# Reading the interface of a minibinder against a YbjN domain protein

The target is a YbjN domain-containing protein from Eubacteriales, and the sequence here may be a single domain of it.

Target sequence: MASYLPDERVDPAAALLEALAYNGIPYRGEKDGVRFVFEDGSRRWETVCRYAPQTVMIYGVYPFPVADKGRALHQANQVNATLTRGGLFLSGERIVLRVSADLFDAYSAQESITRALEYSAGVMKHFWTQMEACAKQSGVFQH

Starting minibinder, 70 residues: MKRLSVAEIREIIRKNPTAGVEYLKEFLDEIEKGEDVDDSDNVVAYLNLGGKLKPVLVYAEDGELVLEVR

Here is the predicted structure of the unmutated complex.
Amino acid sequence: MASYLPDERVDPAAALLEALAYNGIPYRGEKDGVRFVFEDGSRRWETVCRYAPQTVMIYGVYPFPVADKGRALHQANQVNATLTRGGLFLSGERIVLRVSADLFDAYSAQESITRALEYSAGVMKHFWTQMEACAKQSGVFQH
Amino acid sequence: MKRLSVAEIREIIRKNPTAGVEYLKEFLDEIEKGEDVDDSDNVVAYLNLGGKLKPVLVYAEDGELVLEVR
């Protein structure tokens, strides 16, 4: 058996909690993951992390419901073409960014998760105005 | 490890507001409303204790709240 095969003993839960502790991130813990709020000035968004086999899935939720699903999907597709990993998708009425951290072994898992969290936050911040423009308008004009 | 009431934890939060206190407040609100909360539900927050920023873990066990400084 070649030594480069994934270590099946990587514990996604332990690795995620170690990464959060290393980065000083407070959170609400649950059976299958955690949730917390990222902040960038006045911008705040919920981040949900879920355990999967050899993977931690990171979901950043834009906090504004979309006005037009077709327009939102078009905008998300344009952004997706520029991403090096992960993708935007529409979940209910909100655009969500999914980024995964692939966990190849126990000693690199914390860094992999940290990089994925940083990437998730960076993408959320970078495209914030574009995604906010898809939000429901309060008011009279529907067309 | 300390076993505390909701009121005692709220006072600790008030005196030591730093990071993640909103998760603690939400958790305490759930408990006060009488919602069932099991051992897998928890909060990690960071409080300034004795001049040092310390992670604390809070969870419910046997109908009581447990606070652990980590």
């Amino acid at each position: 058996m070649a030594s480069y095969l994934p270590d099946e003993r990587v514990d996604p839960a332990a690795a995620l909690l170690e990464a959060l502790a290393y980065n000083g991130i407070p959170y609400r813990g649950e059976k299958d993951g955690v949730r917390f709020v990222f902040e960038d000035g006045s911008r705040r968004w919920e981040t949900v992390c879920r355990y999967a086999p050899q993977t931690v899935m990171i979901y950043g939720v834009y906090p504004f419901p979309v006005a037009d699903k077709g327009r939102a999907l078009h905008q998300a597709n344009q952004v997706n073409a520029t991403l090096t990993r992960g993708g935007l998708f529409l979940s209910g009425e909100r655009i969500v960014l999914r980024v995964s951290a692939d966990l190849f072994d126990a000693y690199s898992a914390q860094e992999s998760i940290t990089r994925a969290l940083e990437y998730s936050a960076g993408v959320m911040k970078h495209f914030w105005t574009q995604m906010e423009a898809c939000a429901k308008q309060s008011g009279v004009f529907q067309h | 490890m300390k076993r505390l009431s909701v009121a005692e934890i709220r006072e600790i939060i008030r005196k030591n507001p730093t990071a993640g206190v909103e998760y603690l407040k939400e958790f305490l609100d759930e408990i006060e409303k009488g919602e069932d909360v099991d051992d897998s539900d928890n909060v990690v927050a960071y409080l300034n204790l004795g001049g040092k920023l310390k992670p604390v873990l809070v969870y419910a066990e046997d109908g009581e709240l447990v606070l652990e400084v980590r």

The site on the target runs from a helix bearing Ala21, through a loop at Gly24 to Pro26, into strands that carry Tyr27 to Glu30 and Arg35 to Val37. The starting binder's second strand pairs with this surface, its Asn42 and Val44 making backbone hydrogen bonds to target Gly29 and Tyr27. Binder Tyr23 and Tyr46 pack alongside, while binder Glu30 and Asp41 form salt bridges with target Arg28.

None of these binders has been made or assayed, so every structure and outcome is a prediction. Each design adds substitutions to the parent, the best binder so far, and is judged against it.

## Design 1

Q: What happens when we change proline 55 to arginine, in the binder's third strand?

A: Predicted affinity rises, and this becomes the parent. The proline has no lasting contact, and the arginine only grazes target Ala21. Meanwhile binder Tyr23 gains packing against target Arg28, Arg35 and Val37, giving up Pro26 and a hydrogen bond to Val37. The benefit may therefore be indirect.

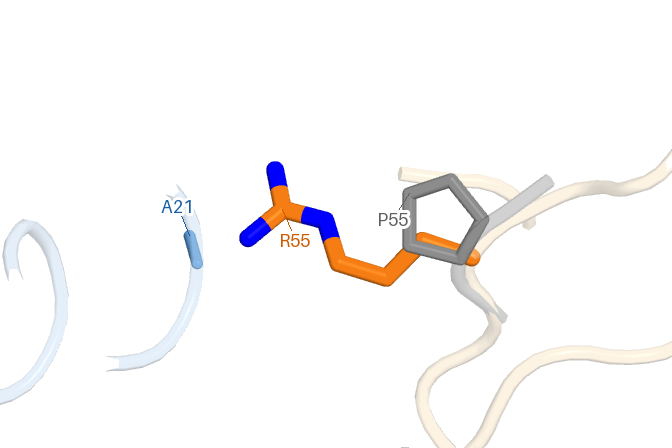
Proline 55 to arginine near target Ala21, with the old side chain gray, the new one orange and target residues blue. Here and below, any dashes link polar atoms that lie close in one sampled model; the text follows the consensus of the predictions, so the two can differ.

## Design 2

Q: What about glutamate 30 to tyrosine, in the second helix?

A: Predicted affinity falls sharply. The glutamate forms a salt bridge with target Arg28, whereas the tyrosine design cannot be placed reliably on the target. A neutral ring is probably a poor replacement for that negative charge.

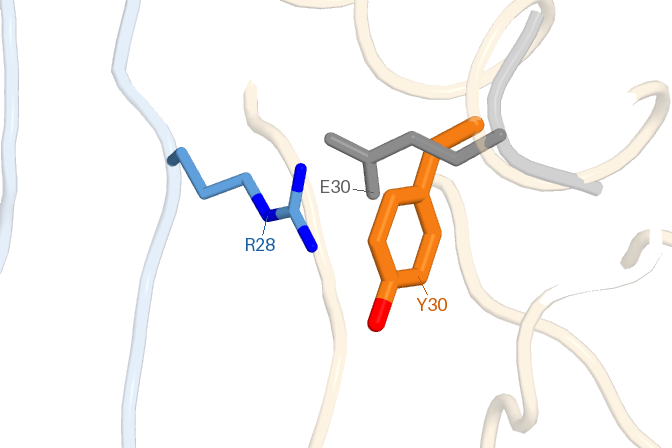
Glutamate 30 to tyrosine, overlaid on the parent's pose beside target Arg28.

## Design 3

Q: Suppose we combine glycine 20 to asparagine, glutamate 30 to asparagine, aspartate 41 to glutamate and valine 44 to phenylalanine?

A: This is predicted to bind far worse. Binder Phe44 spreads onto target Ala21, Gly24 and Ile25, binder Asn20 packs against target Pro26, and binder Glu41 keeps the loop's salt bridge. However, position 30 loses its bridge to target Arg28, a plausible cost that the grouped changes leave unproven.

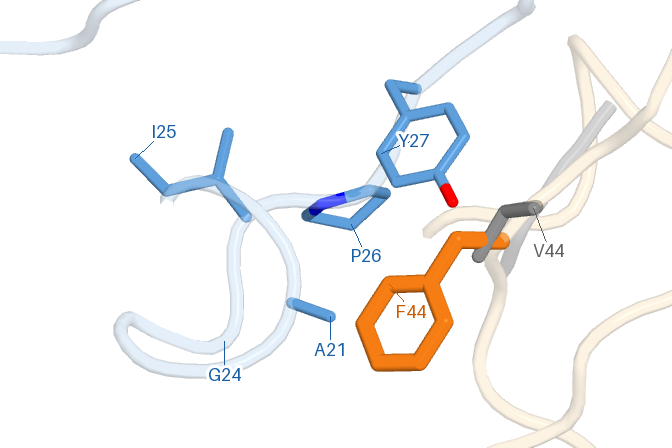
Valine 44 to phenylalanine, with target Ala21 and Gly24 through Tyr27.

## Design 4

Q: How does the binder fare with valine 37 to isoleucine in a loop, plus asparagine 42 to histidine and valine 44 to alanine in the pairing strand?

A: It is predicted to bind better, and all three carry forward. Binder His42 keeps the backbone pairing and adds packing and a hydrogen bond to target Tyr27, as a polar ring can. Binder Ala44 preserves valine's contacts, and Ile37 makes no steady ones. Binder Arg55 now rests on target Ala21 and bonds to the Ile25 backbone. No single substitution can claim the gain.

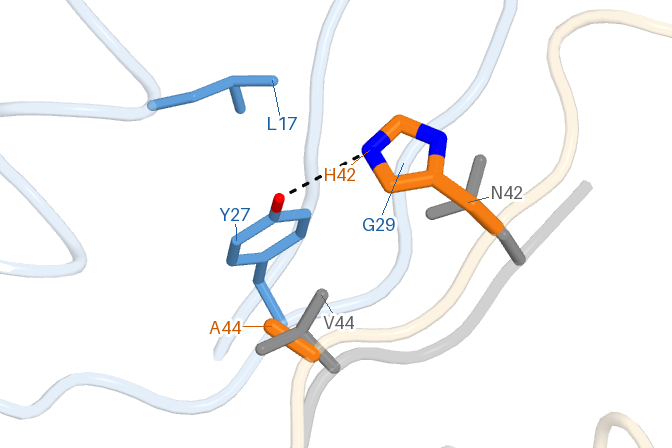
Asparagine 42 to histidine and valine 44 to alanine, with target Leu17, Tyr27 and Gly29.

## Design 5

Q: What follows from glutamate 26 to aspartate, valine 43 to alanine and tyrosine 46 to tryptophan?

A: A large drop in predicted affinity. The tryptophan adds target Ala21 and Ile25 to tyrosine's contacts, but binder Arg55 loses its bond to that Ile25 backbone, and the shorter Asp26 loses the salt bridge to target Arg35. Position 43 stays marginal. The larger ring may disturb its neighbours.

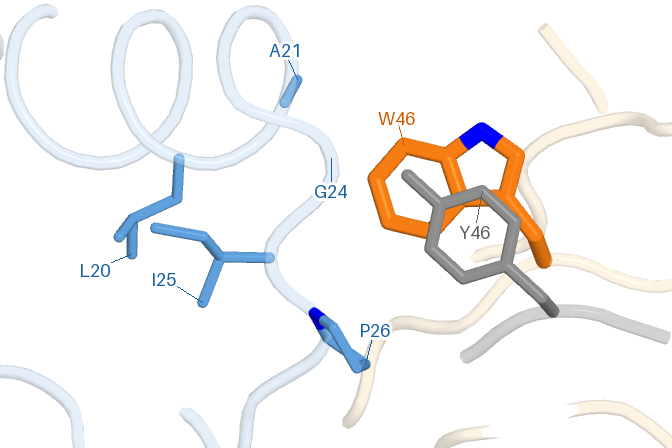
Tyrosine 46 to tryptophan, with target Ala21, Gly24, Ile25 and Pro26.

## Design 6

Q: Now take tyrosine 23 to arginine, histidine 42 to glutamine, alanine 44 to tyrosine and arginine 55 to tyrosine. Which way does it go?

A: The set is expected to hurt badly. No dependable complex emerges. All four parent residues touch the target, with binder Tyr23 alone lying against target Tyr27, Arg28, Arg35 and Phe36, so the damage cannot be localized.

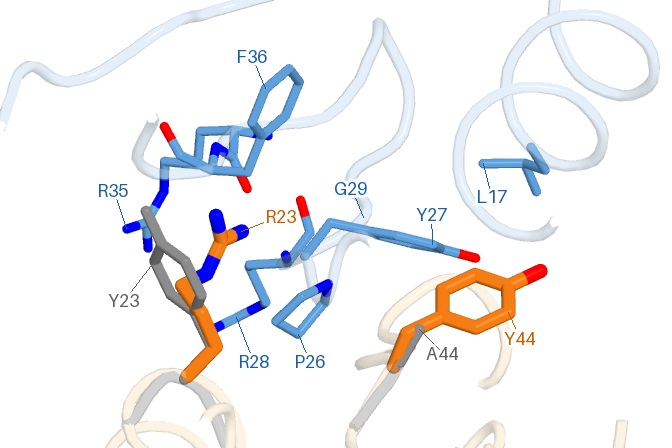
Tyrosine 23 to arginine and alanine 44 to tyrosine, overlaid on the parent's pose near target Tyr27 and Phe36.

## Design 7

Q: What of serine 5 to threonine, arginine 14 to alanine and histidine 42 to asparagine?

A: Predicted affinity falls steeply. Positions 5 and 14 have no steady target contact either way. Binder Asn42 retains the hydrogen bonds but no longer packs against target Tyr27, and binder Tyr23 leaves target Arg35. This suggests the histidine ring matters, although effects on the binder's fold remain possible.

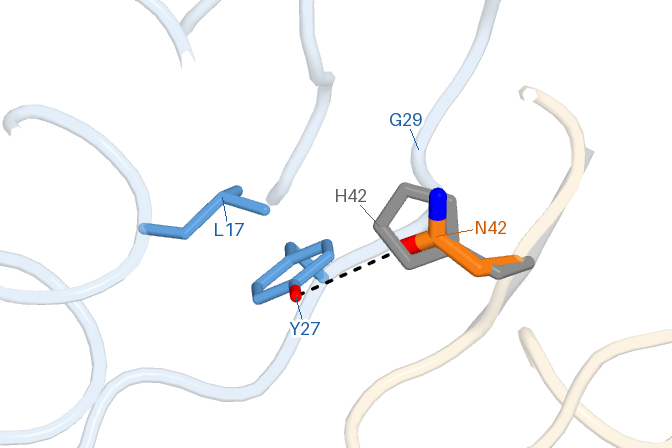
Histidine 42 to asparagine, with target Leu17, Tyr27 and Gly29.

## Design 8

Q: And tyrosine 23 to histidine, aspartate 41 to histidine and arginine 55 to phenylalanine?

A: The design is predicted to bind much worse. Binder His23 bonds to target Glu46 but abandons the aromatic Tyr27 and Phe36. Binder His41 trades the salt bridge with target Arg28 for packing against target Glu30. Binder Phe55 packs, but its side chain cannot hydrogen-bond to target Ile25. Any of these losses could contribute.

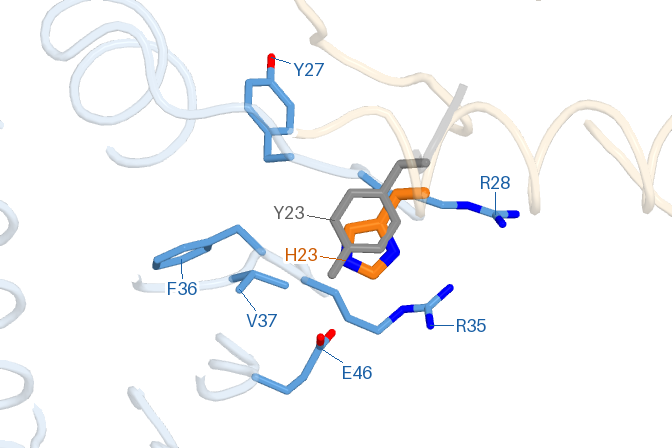
Tyrosine 23 to histidine, with target Tyr27, Arg28, Arg35, Phe36 and Glu46.

## Design 9

Q: Where do tyrosine 23 to glutamine, histidine 42 to glutamine and leucine 57 to phenylalanine lead?

A: To far lower predicted affinity, with no trustworthy binding arrangement. Two rings that lie against target Tyr27 are gone, and binder Leu57, which only skims it, grows bulkier. Flexible amides may be unable to replace those flat surfaces.

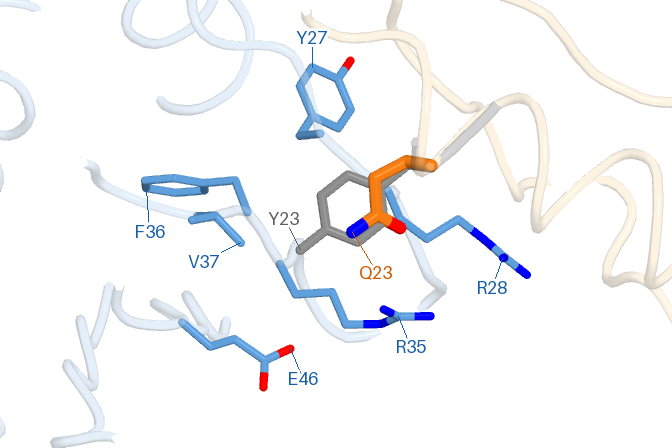
Tyrosine 23 to glutamine, overlaid on the parent's pose near target Tyr27 and Phe36.

## Design 10

Q: What do you expect from glutamate 26 to lysine, glutamate 30 to tyrosine and arginine 55 to alanine?

A: Predicted affinity falls. Salt bridges to target Arg35 and Arg28 disappear, and alanine cannot reach target Ala21 or Ile25. The contacts do not explain why this costs less than the tyrosine alone does in design 2, on an earlier parent.

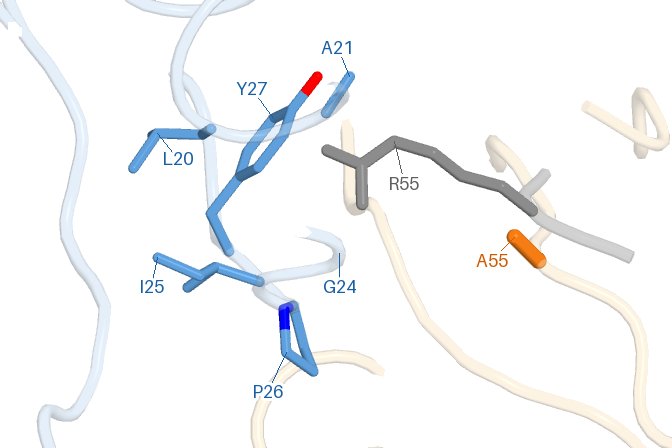
Arginine 55 to alanine, with target Ala21 and Ile25.

## Design 11

Q: Consider glutamate 26 to aspartate, glutamate 30 to glutamine, aspartate 41 to asparagine and histidine 42 to lysine. What results?

A: Together they are expected to hurt greatly. Three salt bridges vanish, although binder Gln30 hydrogen-bonds to target Arg28 and binder Asn41 to the target Gly29 backbone. Binder Lys42 keeps only the backbone pairing. Neutral hydrogen bonds may not make up for charge pairing with the target's arginines.

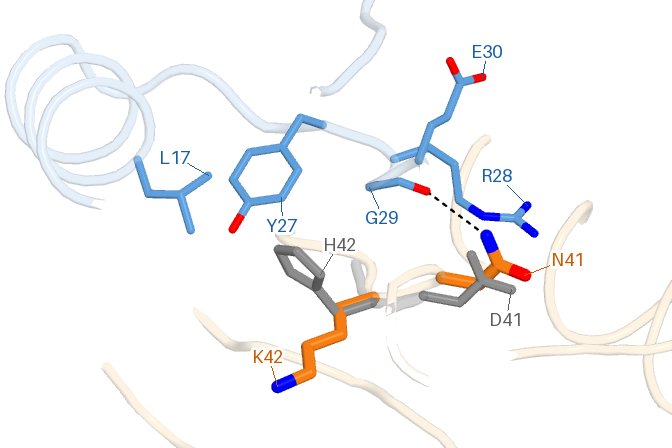
Histidine 42 to lysine and aspartate 41 to asparagine, with target Tyr27 through Glu30.

## Design 12

Q: Within the second helix, what about tyrosine 23 to leucine, phenylalanine 27 to glutamate and glutamate 30 to glutamine?

A: Predicted binding is far worse, and the binder's placement becomes uncertain. In the parent, binder Phe27 and Glu30 hold target Arg28 by packing and charge. Replacing both along with Tyr23 probably dismantles much of this helix's binding face.

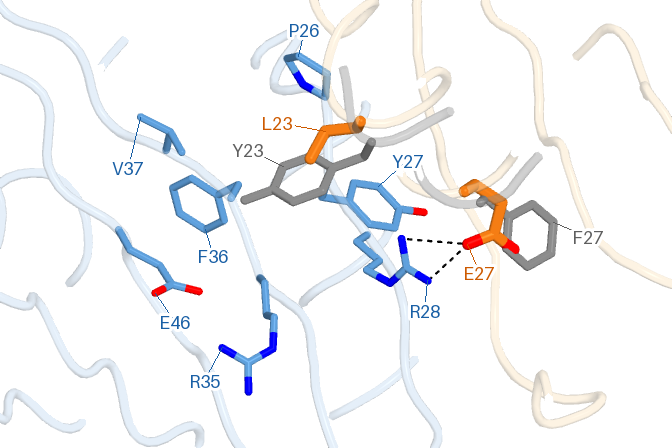
Tyrosine 23 to leucine and phenylalanine 27 to glutamate, with target Tyr27, Arg28 and Phe36.

## Design 13

Q: How do glutamate 30 to glutamine, histidine 42 to leucine and tyrosine 46 to aspartate work out?

A: Predicted affinity drops a long way. Position 30's salt bridge with target Arg28 becomes a hydrogen bond. Leucine packs against target Tyr27 but cannot bond to it, and aspartate scarcely reaches target Gly24, where tyrosine covers both Gly24 and Pro26. Each change removes something, so the blame may be shared.

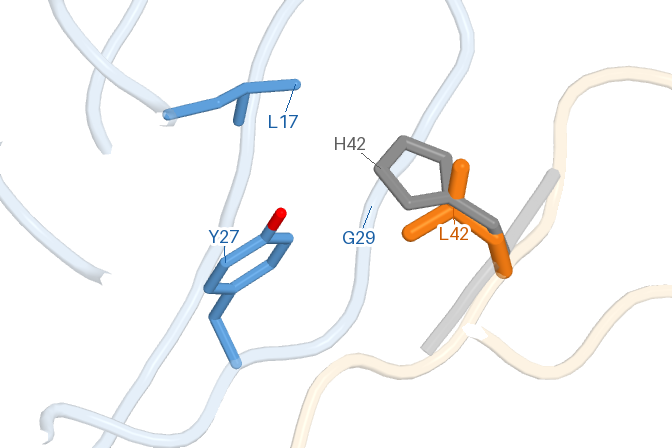
Histidine 42 to leucine, with target Leu17, Tyr27 and Gly29.

## Design 14

Q: What comes of valine 6 to threonine, isoleucine 9 to leucine, alanine 19 to proline and lysine 54 to arginine?

A: They are expected to help, and this is the new parent. None of the old residues contacts the target steadily, and of the new ones only Pro19, in a loop, brushes target Pro26. Binder Tyr23 loses packing against target Arg28 and Arg35. The contacts do not explain the gain; proline might stiffen the loop.

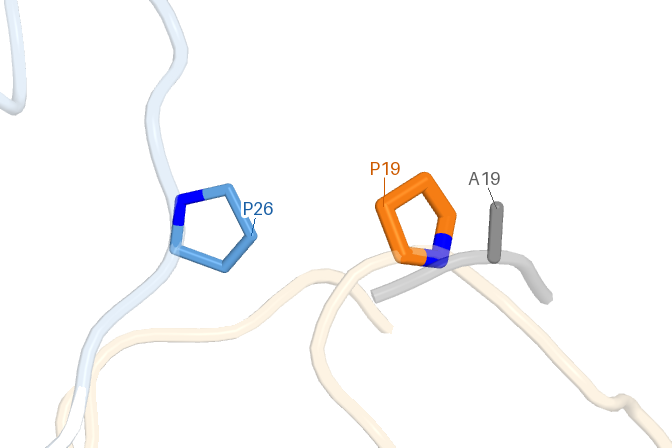
Alanine 19 to proline, beside target Pro26.

## Design 15

Q: Suppose we make phenylalanine 27 to tyrosine, glutamate 30 to arginine and tyrosine 46 to phenylalanine?

A: The design is predicted to bind worse. Binder Glu30, by now bridging target Arg28 and Arg35, gives way to a positive charge beside Arg28. Binder position 27 loses its packing, and binder Glu26 and Asp41 lose their salt bridges. Binder Phe46 still covers target Gly24, so repulsion is a likelier cause than the missing hydroxyl.

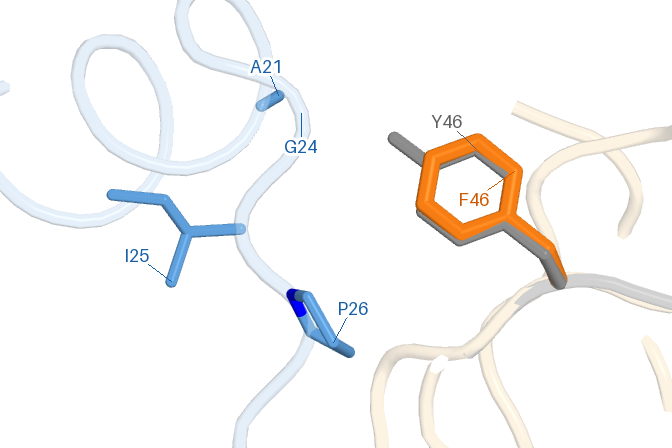
Tyrosine 46 to phenylalanine, with target Gly24 and Pro26.

## Design 16

Q: What does glutamate 26 to leucine do by itself, in the second helix?

A: Predicted affinity is essentially unchanged, and the parent stays. Leucine gives up the salt bridge to target Arg35 and finds no steady partner. That bridge seems dispensable, perhaps because binder Glu30 also reaches the same arginine.

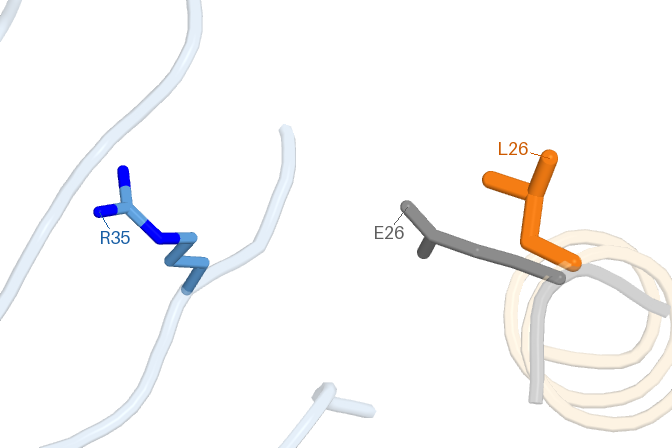
Glutamate 26 to leucine, beside target Arg35.

## Design 17

Q: What about proline 19 to leucine, glutamate 26 to aspartate, alanine 44 to valine and tyrosine 46 to serine?

A: Predicted affinity falls heavily. Positions 19 and 44 keep their contacts, but binder Ser46 loses target Gly24 and binder Asp26 loses target Arg35. Hydrogen bonds from binder His42 to target Tyr27 and binder Arg55 to target Ile25 also go. Given design 16, the losses along the strands look more important than the salt bridge.

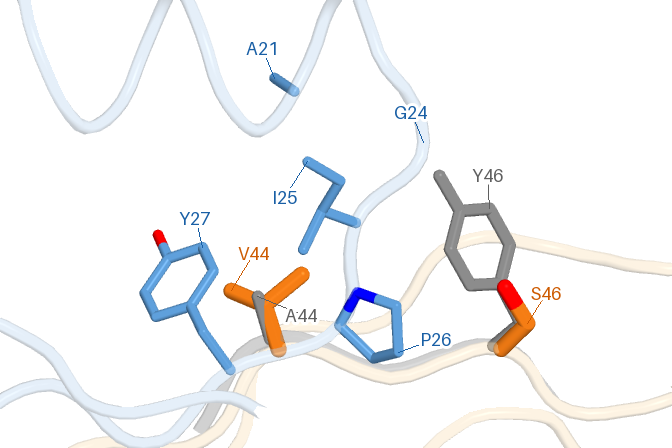
Alanine 44 to valine and tyrosine 46 to serine, with target Gly24 through Tyr27.

## Design 18

Q: How does the interface respond to tyrosine 23 to arginine, glutamate 26 to threonine and phenylalanine 27 to methionine?

A: Binding is expected to suffer severely, and no credible complex is found. The parent's Tyr23 packs against target Pro26, Tyr27 and Phe36, and its Phe27 against target Arg28. Losing both rings while growing more positive near target arginines is a likely explanation.

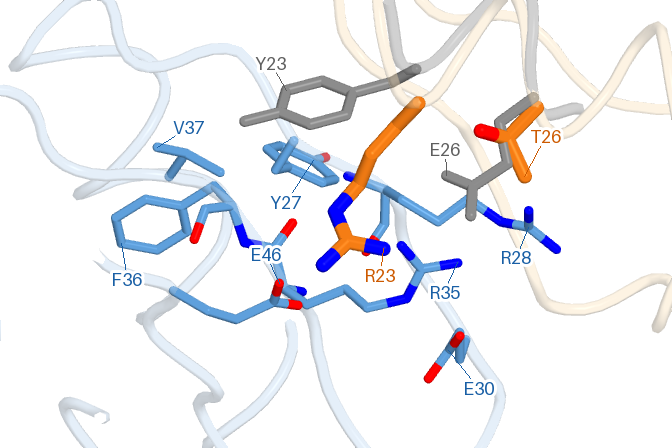
Tyrosine 23 to arginine and glutamate 26 to threonine, overlaid on the parent's pose near target Arg28, Arg35 and Phe36.

## Design 19

Q: What happens with tyrosine 23 to phenylalanine, glutamate 26 to aspartate, alanine 44 to glycine and alanine 45 to tryptophan?

A: This is predicted to bind much worse. Binder Phe23 still packs but lacks the hydroxyl to bond with the target Val37 backbone. Glycine keeps the strand pairing yet loses packing against target Tyr27. Neither the aspartate nor the tryptophan holds a target contact, and binder Arg55 loses its bond to target Ile25. Several small losses may add up.

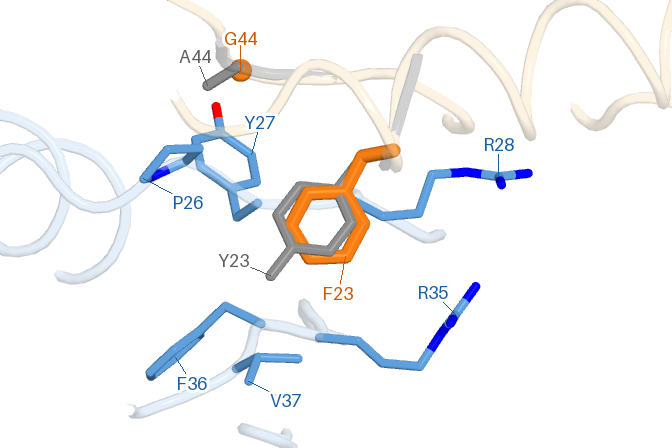
Tyrosine 23 to phenylalanine and alanine 44 to glycine, with target Tyr27, Phe36 and Val37.

## What this target wants

The best binder overall is design 14, which also carries the substitutions of designs 1 and 4. It is predicted to bind far better than the start, with a confidently modelled interface.

Final sequence: MKRLSTAELREIIRKNPTPGVEYLKEFLDEIEKGEDIDDSDHVAAYLNLGGKLRRVLVYAEDGELVLEVR

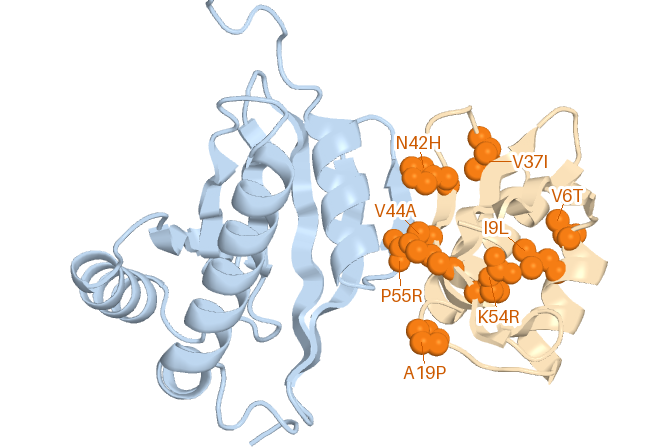
The final complex, with the target pale blue, the binder pale orange and side chains that differ from the start as orange spheres.

The predictions favor a binder strand paired with the backbone of target Tyr27 and Gly29. Along it they favor histidine at 42, which both packs and hydrogen-bonds, a small alanine at 44, and a tyrosine-sized ring at 46 over target Gly24. On the next strand, arginine at 55 reaches target Ala21 and Ile25, and is the only substitution predicted to help in isolation.

On the binder's second helix they favor tyrosine at 23, for its ring and hydroxyl, and phenylalanine at 27. Acidic side chains at binder positions 30 and 41 complement target Arg28, while position 26 tolerates leucine.

The predictions disfavor neutral or positive residues at 30, replacing the rings at 23 and 42, and small polar residues at 46. Extra bulk at 44 or 46 adds contacts, but only in designs predicted to bind worse. Most of these preferences are inferred from grouped substitutions, with the acid at 30 and the arginine at 55 having the most direct support.